# A nanobody against a putative LexA family regulator

The target is a putative LexA family transcriptional regulator from unclassified Caudoviricetes.

Target sequence, possibly a single domain: MQELTQSQQIVLDAIVLLWERQGYPPTQYEIAAETKKSPQATYFTIGILHKKGYIEKHKHKARSIRVMHTNGSENE

Starting nanobody, numbered sequentially like the target: QVQLQESGGGLVQPGGSLRLSCTASESILRNNVMGWYRQISGKERELVARIGGSGVSTDYSDSVKGRFTITRDNTKNTVYLQMNSLKRGDTAVYYCNALGIRRGELERIWGQGTQVTVSS

Structure prediction before any mutation:
Amino acid sequence: MQELTQSQQIVLDAIVLLWERQGYPPTQYEIAAETKKSPQATYFTIGILHKKGYIEKHKHKARSIRVMHTNGSENE
Amino acid sequence: QVQLQESGGGLVQPGGSLRLSCTASESILRNNVMGWYRQISGKERELVARIGGSGVSTDYSDSVKGRFTITRDNTKNTVYLQMNSLKRGDTAVYYCNALGIRRGELERIWGQGTQVTVSS
Repeated sequence: MQELTQSQQIVLDAIVLLWERQGYPPTQYEIAAETKKSPQATYFTIGILHKKGYIEKHKHKARSIRVMHTNGSENE
Repeated sequence: QVQLQESGGGLVQPGGSLRLSCTASESILRNNVMGWYRQISGKERELVARIGGSGVSTDYSDSVKGRFTITRDNTKNTVYLQMNSLKRGDTAVYYCNALGIRRGELERIWGQGTQVTVSS
């Protein structure tokens, strides 16, 4: 699993914190508000997290962002 | 397996300060949300503070905002809780917690806890 930049880690943190706080996955707009970044920048970063294998998402489905792994160094 | 070890608890007078530390046995927690929870005698365990793997994504309970500061040093696999302006109501067992996700499921690892007592 590829390493994250600081800004990518901040978005992953926001997804995990919101999920645990509210009990269900956040929307991209909730993530943007939590990180105080634009929805567009947030969407782009979510795409990178998806490519790196940290999250799954489904187009056109609200609250479909799910973190798959926070620690990838012990996966086989 | 990952283990969490707390230290820094003790007895302090009201208005005083303590710094709690929590060290993870392995560096694989660097992406986890780390945190401190406390259990006041006779009550349920409650959130005190959390910090994301970035070191800047923080979350505090209202009862400690402005008095407590959570930080982390991933090079030492350690999370800190600086507790200032302590009050008798802060007396509790403080637990370190690591929150991660494996295969899409939330996983929690708890430390054994450290006692903080605020008494004159």

Every structure and effect on binding described here comes from computation rather than experiment.

## The CDR2 and CDR3 loops

The first candidate is V56→I/E107→Y. Binder V56 rests against target I10, while binder E107 has no steady partner. With these edits in place, the binder is predicted to match the starting design, which stays. Isoleucine keeps the hydrophobic contact and tyrosine finds none, while binder S54 and S57 lose hydrogen bonds to target Q6 and D13, respectively.

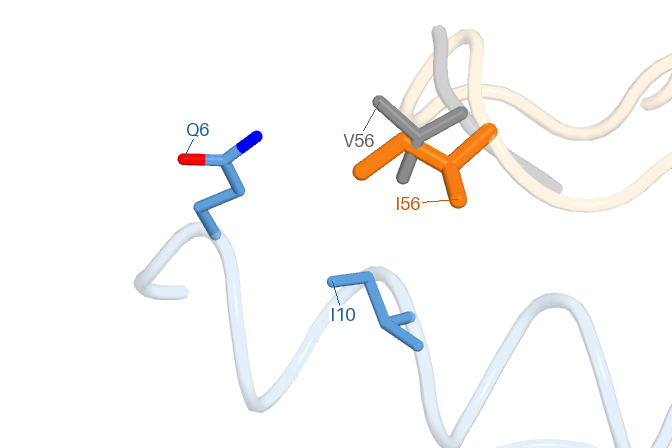
V56→I near target Q6 and I10, with the old side chain gray, the new one orange and target residues blue. These views use one predicted model apiece and draw its polar contacts as dashes; the text counts only contacts that most of the models share.

Consider R103→W/E105→D, where binder R103 forms a backbone hydrogen bond with target M68 and binder E105 has no lasting contact. Predicted binding hardly changes, and the pair is left behind. Tryptophan keeps that bond and leans on the methionine, but losses elsewhere, including the bond from binder G104 to target R66, may offset the gain.

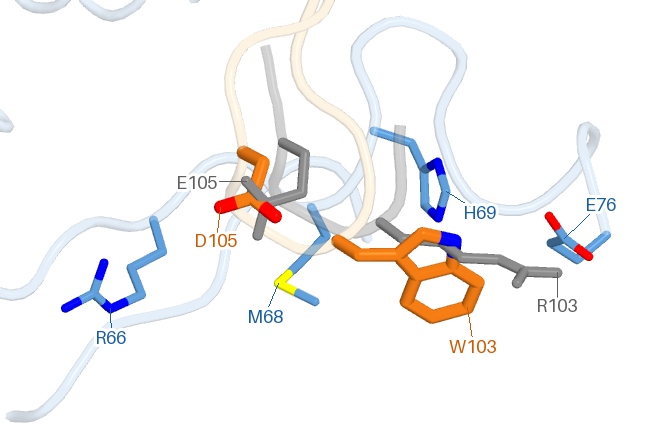
R103→W/E105→D with target R66, M68, H69 and E76.

Binder S57 hydrogen-bonds to target D13, and binder D59 forms a salt bridge with target R21. Once S57→I/D59→E is made, the modelled interaction is preserved, so the start remains the best design so far. Glutamate keeps the bridge and reaches target L17, while isoleucine lies against target I10, D13 and T35. Added packing seems to compensate for the lost hydrogen bond.

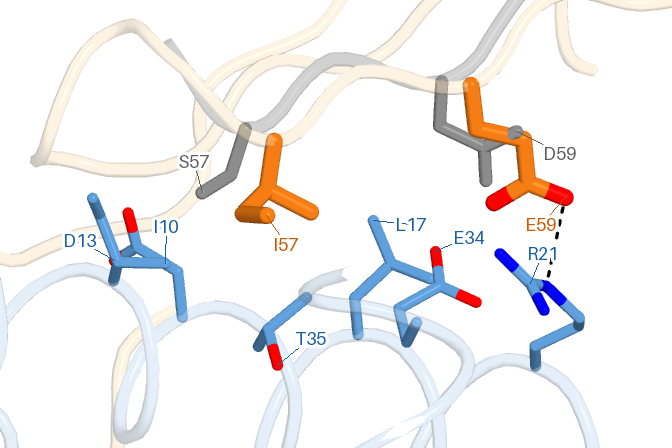
S57→I/D59→E with target I10, D13, L17, R21, E34 and T35.

## Around binder position 52

Next comes I28→T/G52→R/G104→L. Binder I28 bonds through its backbone to target N71, G104 does so to target R66 and M68, and G52 grazes target D13. With these edits, the binder is predicted to underperform badly. No reliable binding arrangement emerges; either glycine may occupy a spot too tight for a large side chain.

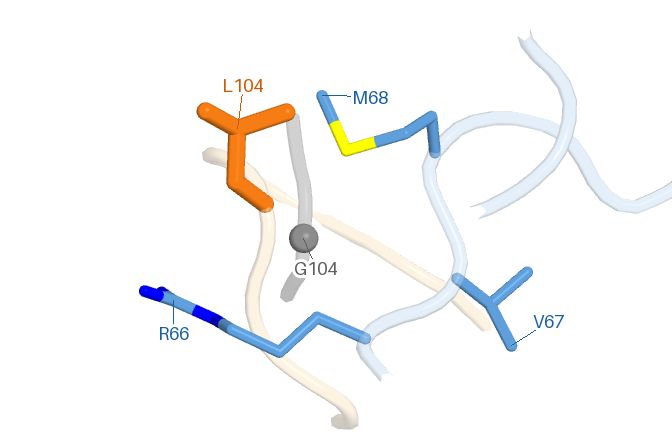
G104→L with target R66, V67 and M68.

Consider R30→S/V33→T/G52→E. Besides G52, this replaces binder R30, which brushes target N71, and V33, which sits on target V16 and L17. Expected binding is far worse, and the start stands. The binder cannot be placed with confidence. Threonine brings a hydroxyl to a greasy patch and glutamate a negative charge near target D13, though crowding at 52 could explain both this result and the arginine one.

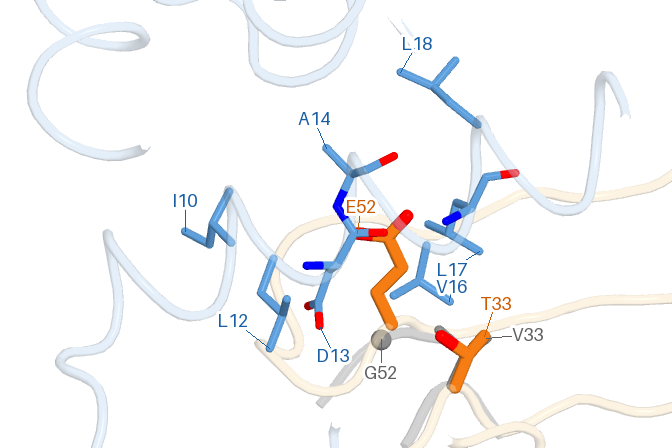
V33→T/G52→E laid onto the earlier design's pose, with target I10, D13, V16, L17 and neighbors.

## CDR3 and the target helix

R103→G/E107→R replaces the binder arginine whose backbone pairs with target M68, along with the unengaged glutamate. Once it is made, the predicted interaction is greatly strengthened, and this becomes the best design so far. Yet G103 only skims target E56, and R107 has no steady partner. The binder instead shifts: its N31 and N32 release target T70, N31 meets target Q9 and Y54, and its L106 gains target V16. A more flexible loop may settle better onto the helix, but neither edit is tested alone.

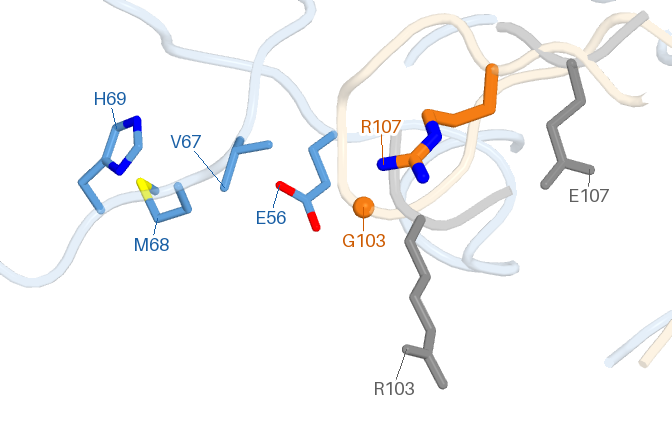
R103→G/E107→R with target E56, V67, M68 and H69.

On this new background comes G53→S/G104→D/L106→D. Binder G53 bonds through its backbone to target D13, G104 lightly touches target W19 and E56, and L106 covers target V16, W19 and E20. With these edits, the binder falls far behind the best design so far in the prediction. Serine adds hydrogen bonds to target Q9 and D13, but D106 loses its hold, and binder R50 loses its salt bridge to target E20. An acid probably suits this hydrophobic patch beside a glutamate poorly.

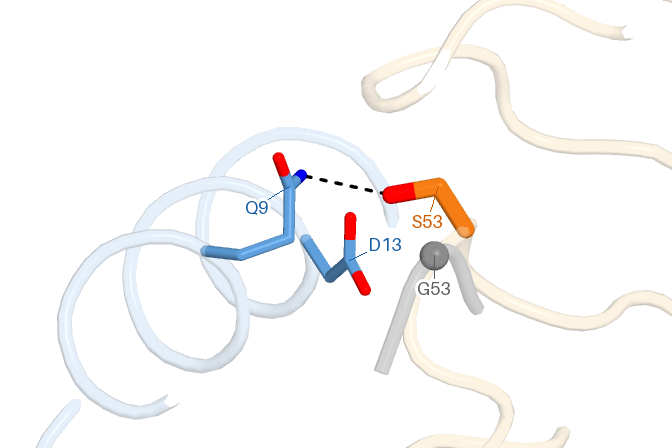
G53→S with target Q9 and D13.

Consider D59→E/L99→D/I101→N. Binder D59 pairs with target R21, L99 lies on target V16 and E20, and I101 on target V16, W19 and I55. Modelled binding worsens, and the edits are dropped. E59 keeps the salt bridge, but D99 puts like charge beside target E20, and N101 touches only target V67 as the binder shifts. Charge repulsion and lost hydrophobic cover are the likely costs.

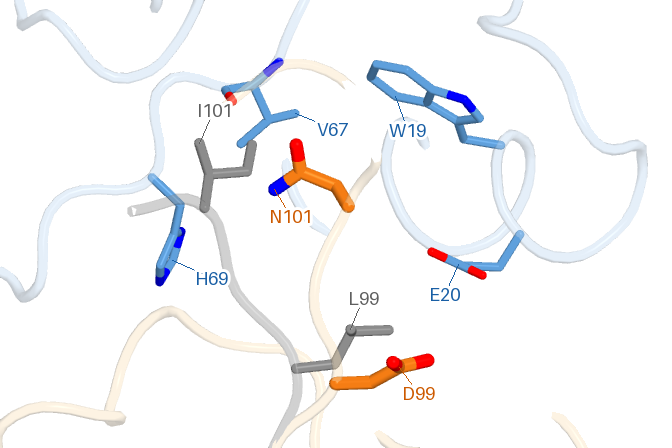
I101→N/L99→D, the old binder laid onto the new pose, with target W19, E20, V67 and H69.

## Along the helix from target Q6 to E20

V56→R/S57→T/R107→Y alters the binder's contacts with target I10 and D13, plus its free arginine at 107. Once it is made, the predicted interaction is severely undermined. R56 still meets target I10, T57 touches target D13 and L17 without the hydrogen bond, and Y107 grazes target N71. The binder slides back toward target T70 and its L106 leaves target V16 and W19, which probably matters more than any local change.

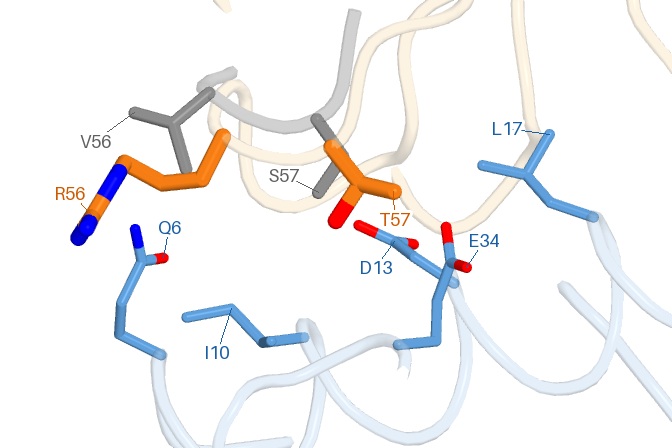
S57→T/V56→R with target Q6, I10, D13, L17 and E34.

The next candidate is S54→H/L99→Y/G104→N. Binder S54 nestles against target Q9 and I10 and hydrogen-bonds to target Q6 and D13; L99 covers target V16 and E20, and G104 is peripheral. With these edits, the binder is expected to do far worse. No dependable complex is found, perhaps because the rings cannot fit where serine and leucine sit.

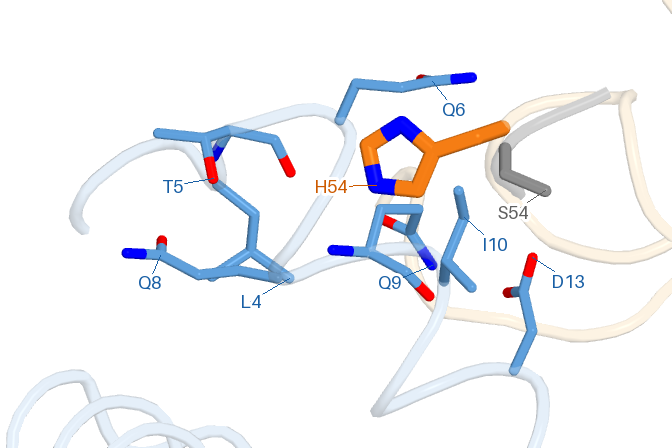
S54→H laid onto the earlier design's pose, with target Q6, Q9, I10, D13 and neighbors.

Consider V33→I/S57→Q/L106→V, at binder residues that respectively touch target V16 and L17, bond to D13, and span V16, W19 and E20. Predicted binding drops sharply, so the best design so far stands. I33 adds contact with target D13, but Q57 loses its hydrogen bond and V106 reaches only target W19. Valine seems too short, and the bridge from binder R50 to target E20 also disappears.

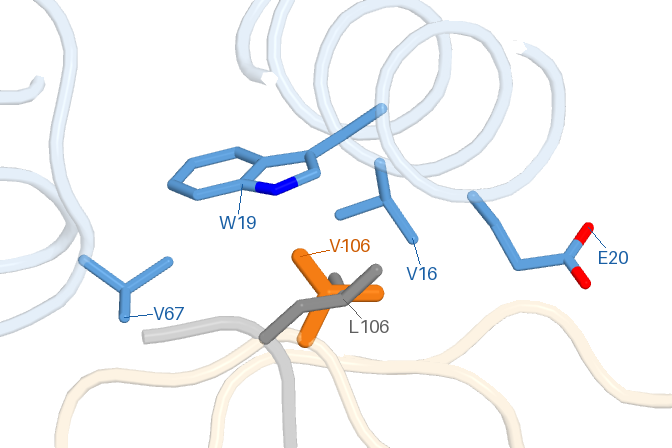
L106→V with target V16, W19, E20 and V67.

G53→A/V56→I/R102→L changes the binder glycine bonded to target D13, the valine on target I10 and an arginine without a steady partner. Once it is made, the modelled interaction is much weaker. A53 keeps the backbone bond and touches target Q9, I56 moves to target Q6, and L102 brushes target M68 and H69. The binder returns toward target T70. Both serine and alanine at 53 accompany a shift, suggesting little spare room there.

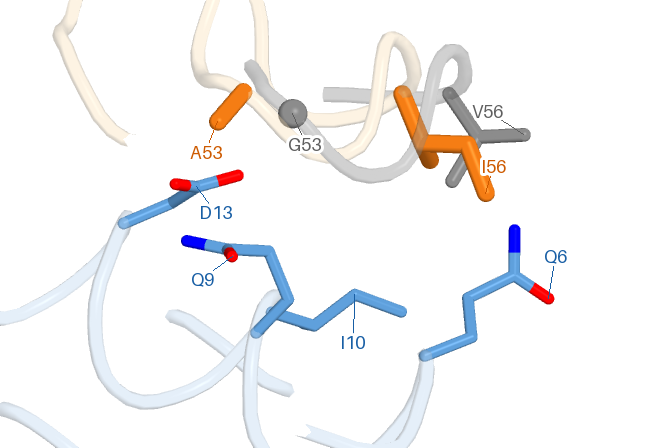
G53→A/V56→I with target Q6, Q9, I10 and D13.

In V33→Y/S57→N/G103→S, the outgoing binder residues respectively cover target V16 and L17, bond to D13, and skim E56. With these edits, the binder is predicted to underperform by a wide margin. N57 keeps the hydrogen bond, but Y33 trades target V16 for D13, and binder I101 also leaves V16. S103 restores the backbone pairing with target M68, so the apparent cost is a return toward the starting arrangement.

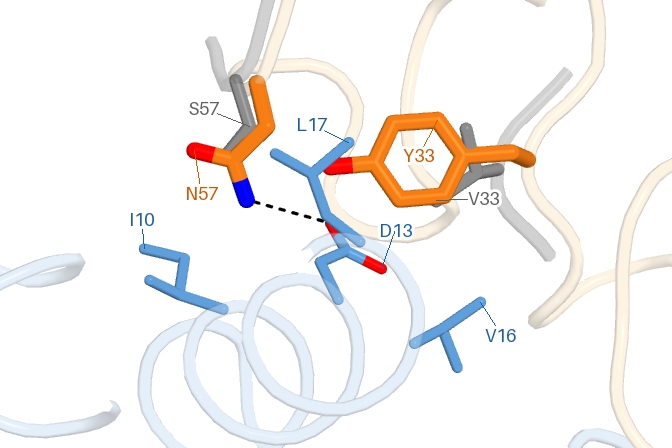
V33→Y/S57→N with target I10, D13, V16 and L17.

## Target E20 and the flanks of the interface

Consider G52→K/L106→V/R108→W, replacing the binder's glycine near target D13, its leucine over target V16, W19 and E20, and an arginine salt-bridged to E20. Expected binding is far worse, and no convincing complex forms. Tryptophan cannot supply the charge, and lysine's failure to help near an aspartate again hints that space limits position 52, though the causes cannot be separated.

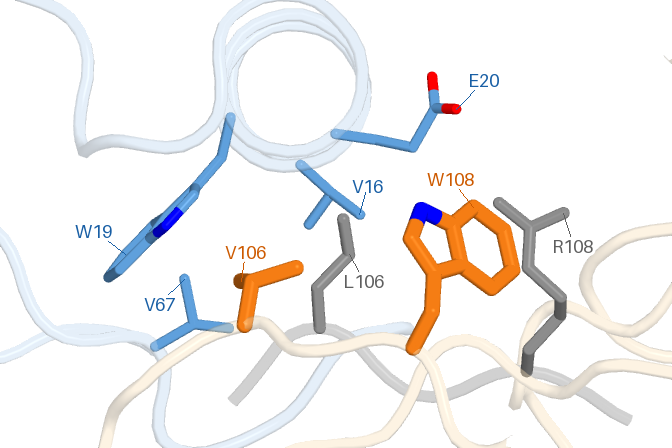
L106→V/R108→W with target V16, W19, E20 and V67.

S54→Q/L106→V/R108→Q changes the same leucine and arginine, plus the binder serine bonded to target Q6 and D13. Once it is made, the predicted interaction is weakened, and the edits are discarded. Q54 bonds to target L4 and Q9 instead, V106 retains only target W19, and Q108 hydrogen-bonds to target E20. As the binder shifts, its R50 also loses its bridge to E20. The neutral bonds seem a poor exchange for two salt bridges.

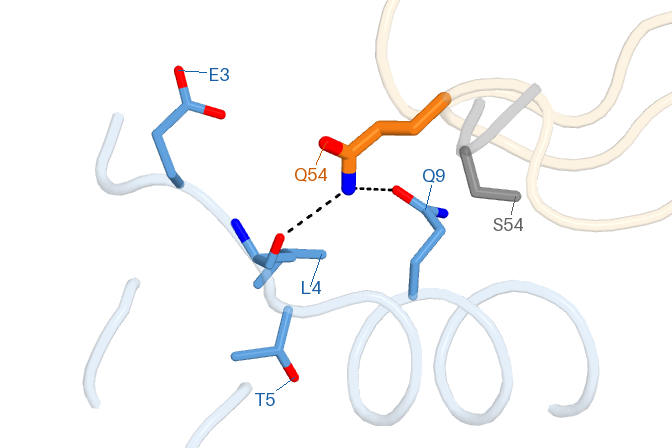
S54→Q, the old binder laid onto the new pose, with target E3, L4, T5 and Q9.

In N32→W/V56→I/T58→I, only binder V56 has a steady partner, target I10. With these edits, the binder is predicted to outperform the best design so far, and replaces it. I56 stays on target I10, while W32 and I58 make no lasting target contact. Binder R50 no longer sits near the like charge of target R21, but the contacts do not really explain the gain.

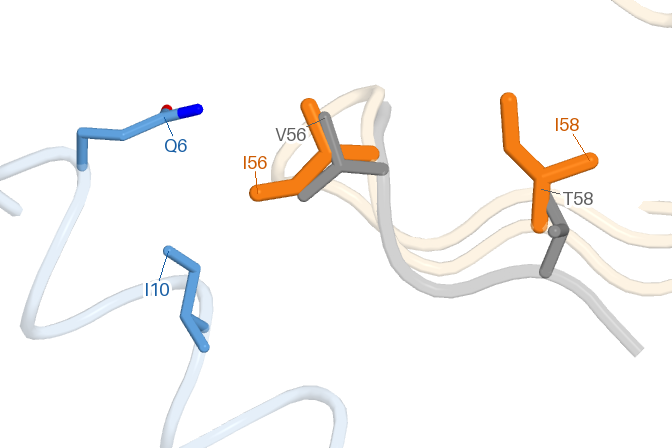
V56→I/T58→I with target Q6 and I10.

## What the target wants

The overall best design carries N32→W/V56→I/T58→I/R103→G/E107→R and is predicted to bind far better than the start, with a confidently modelled interface.

Final sequence: QVQLQESGGGLVQPGGSLRLSCTASESILRNWVMGWYRQISGKERELVARIGGSGISIDYSDSVKGRFTITRDNTKNTVYLQMNSLKRGDTAVYYCNALGIRGGELRRIWGQGTQVTVSS

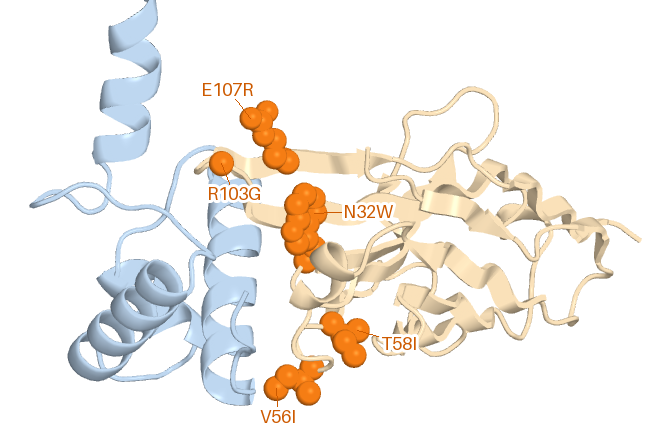
The final complex, target pale blue and binder pale orange, with side chains that differ from the start as orange spheres.

The predictions favor a binder seated along the target helix from Q6 to E20. Aliphatic side chains cover its hydrophobic face: binder V33, L99, I101 and L106 over target V16, L17 and W19, and binder I56 on target I10. Small residues, binder G53, S54 and S57, hydrogen-bond to target D13, although isoleucine at 57 is tolerated in the starting background. Binder R50 and R108 pair with target E20, R30 pairs with target E3, and N31 holds target Q9 and Y54. Binder G103 and R107 together accompany this seating.

Because the edits come in groups, the cautions are inferences. The predictions disfavor enlarging binder positions 52 to 54, putting acids at 99 or 106, shortening L106, and removing positive charge near target E20. They also disfavor combinations that draw the binder back toward target T70 at the expense of its contacts with the helix.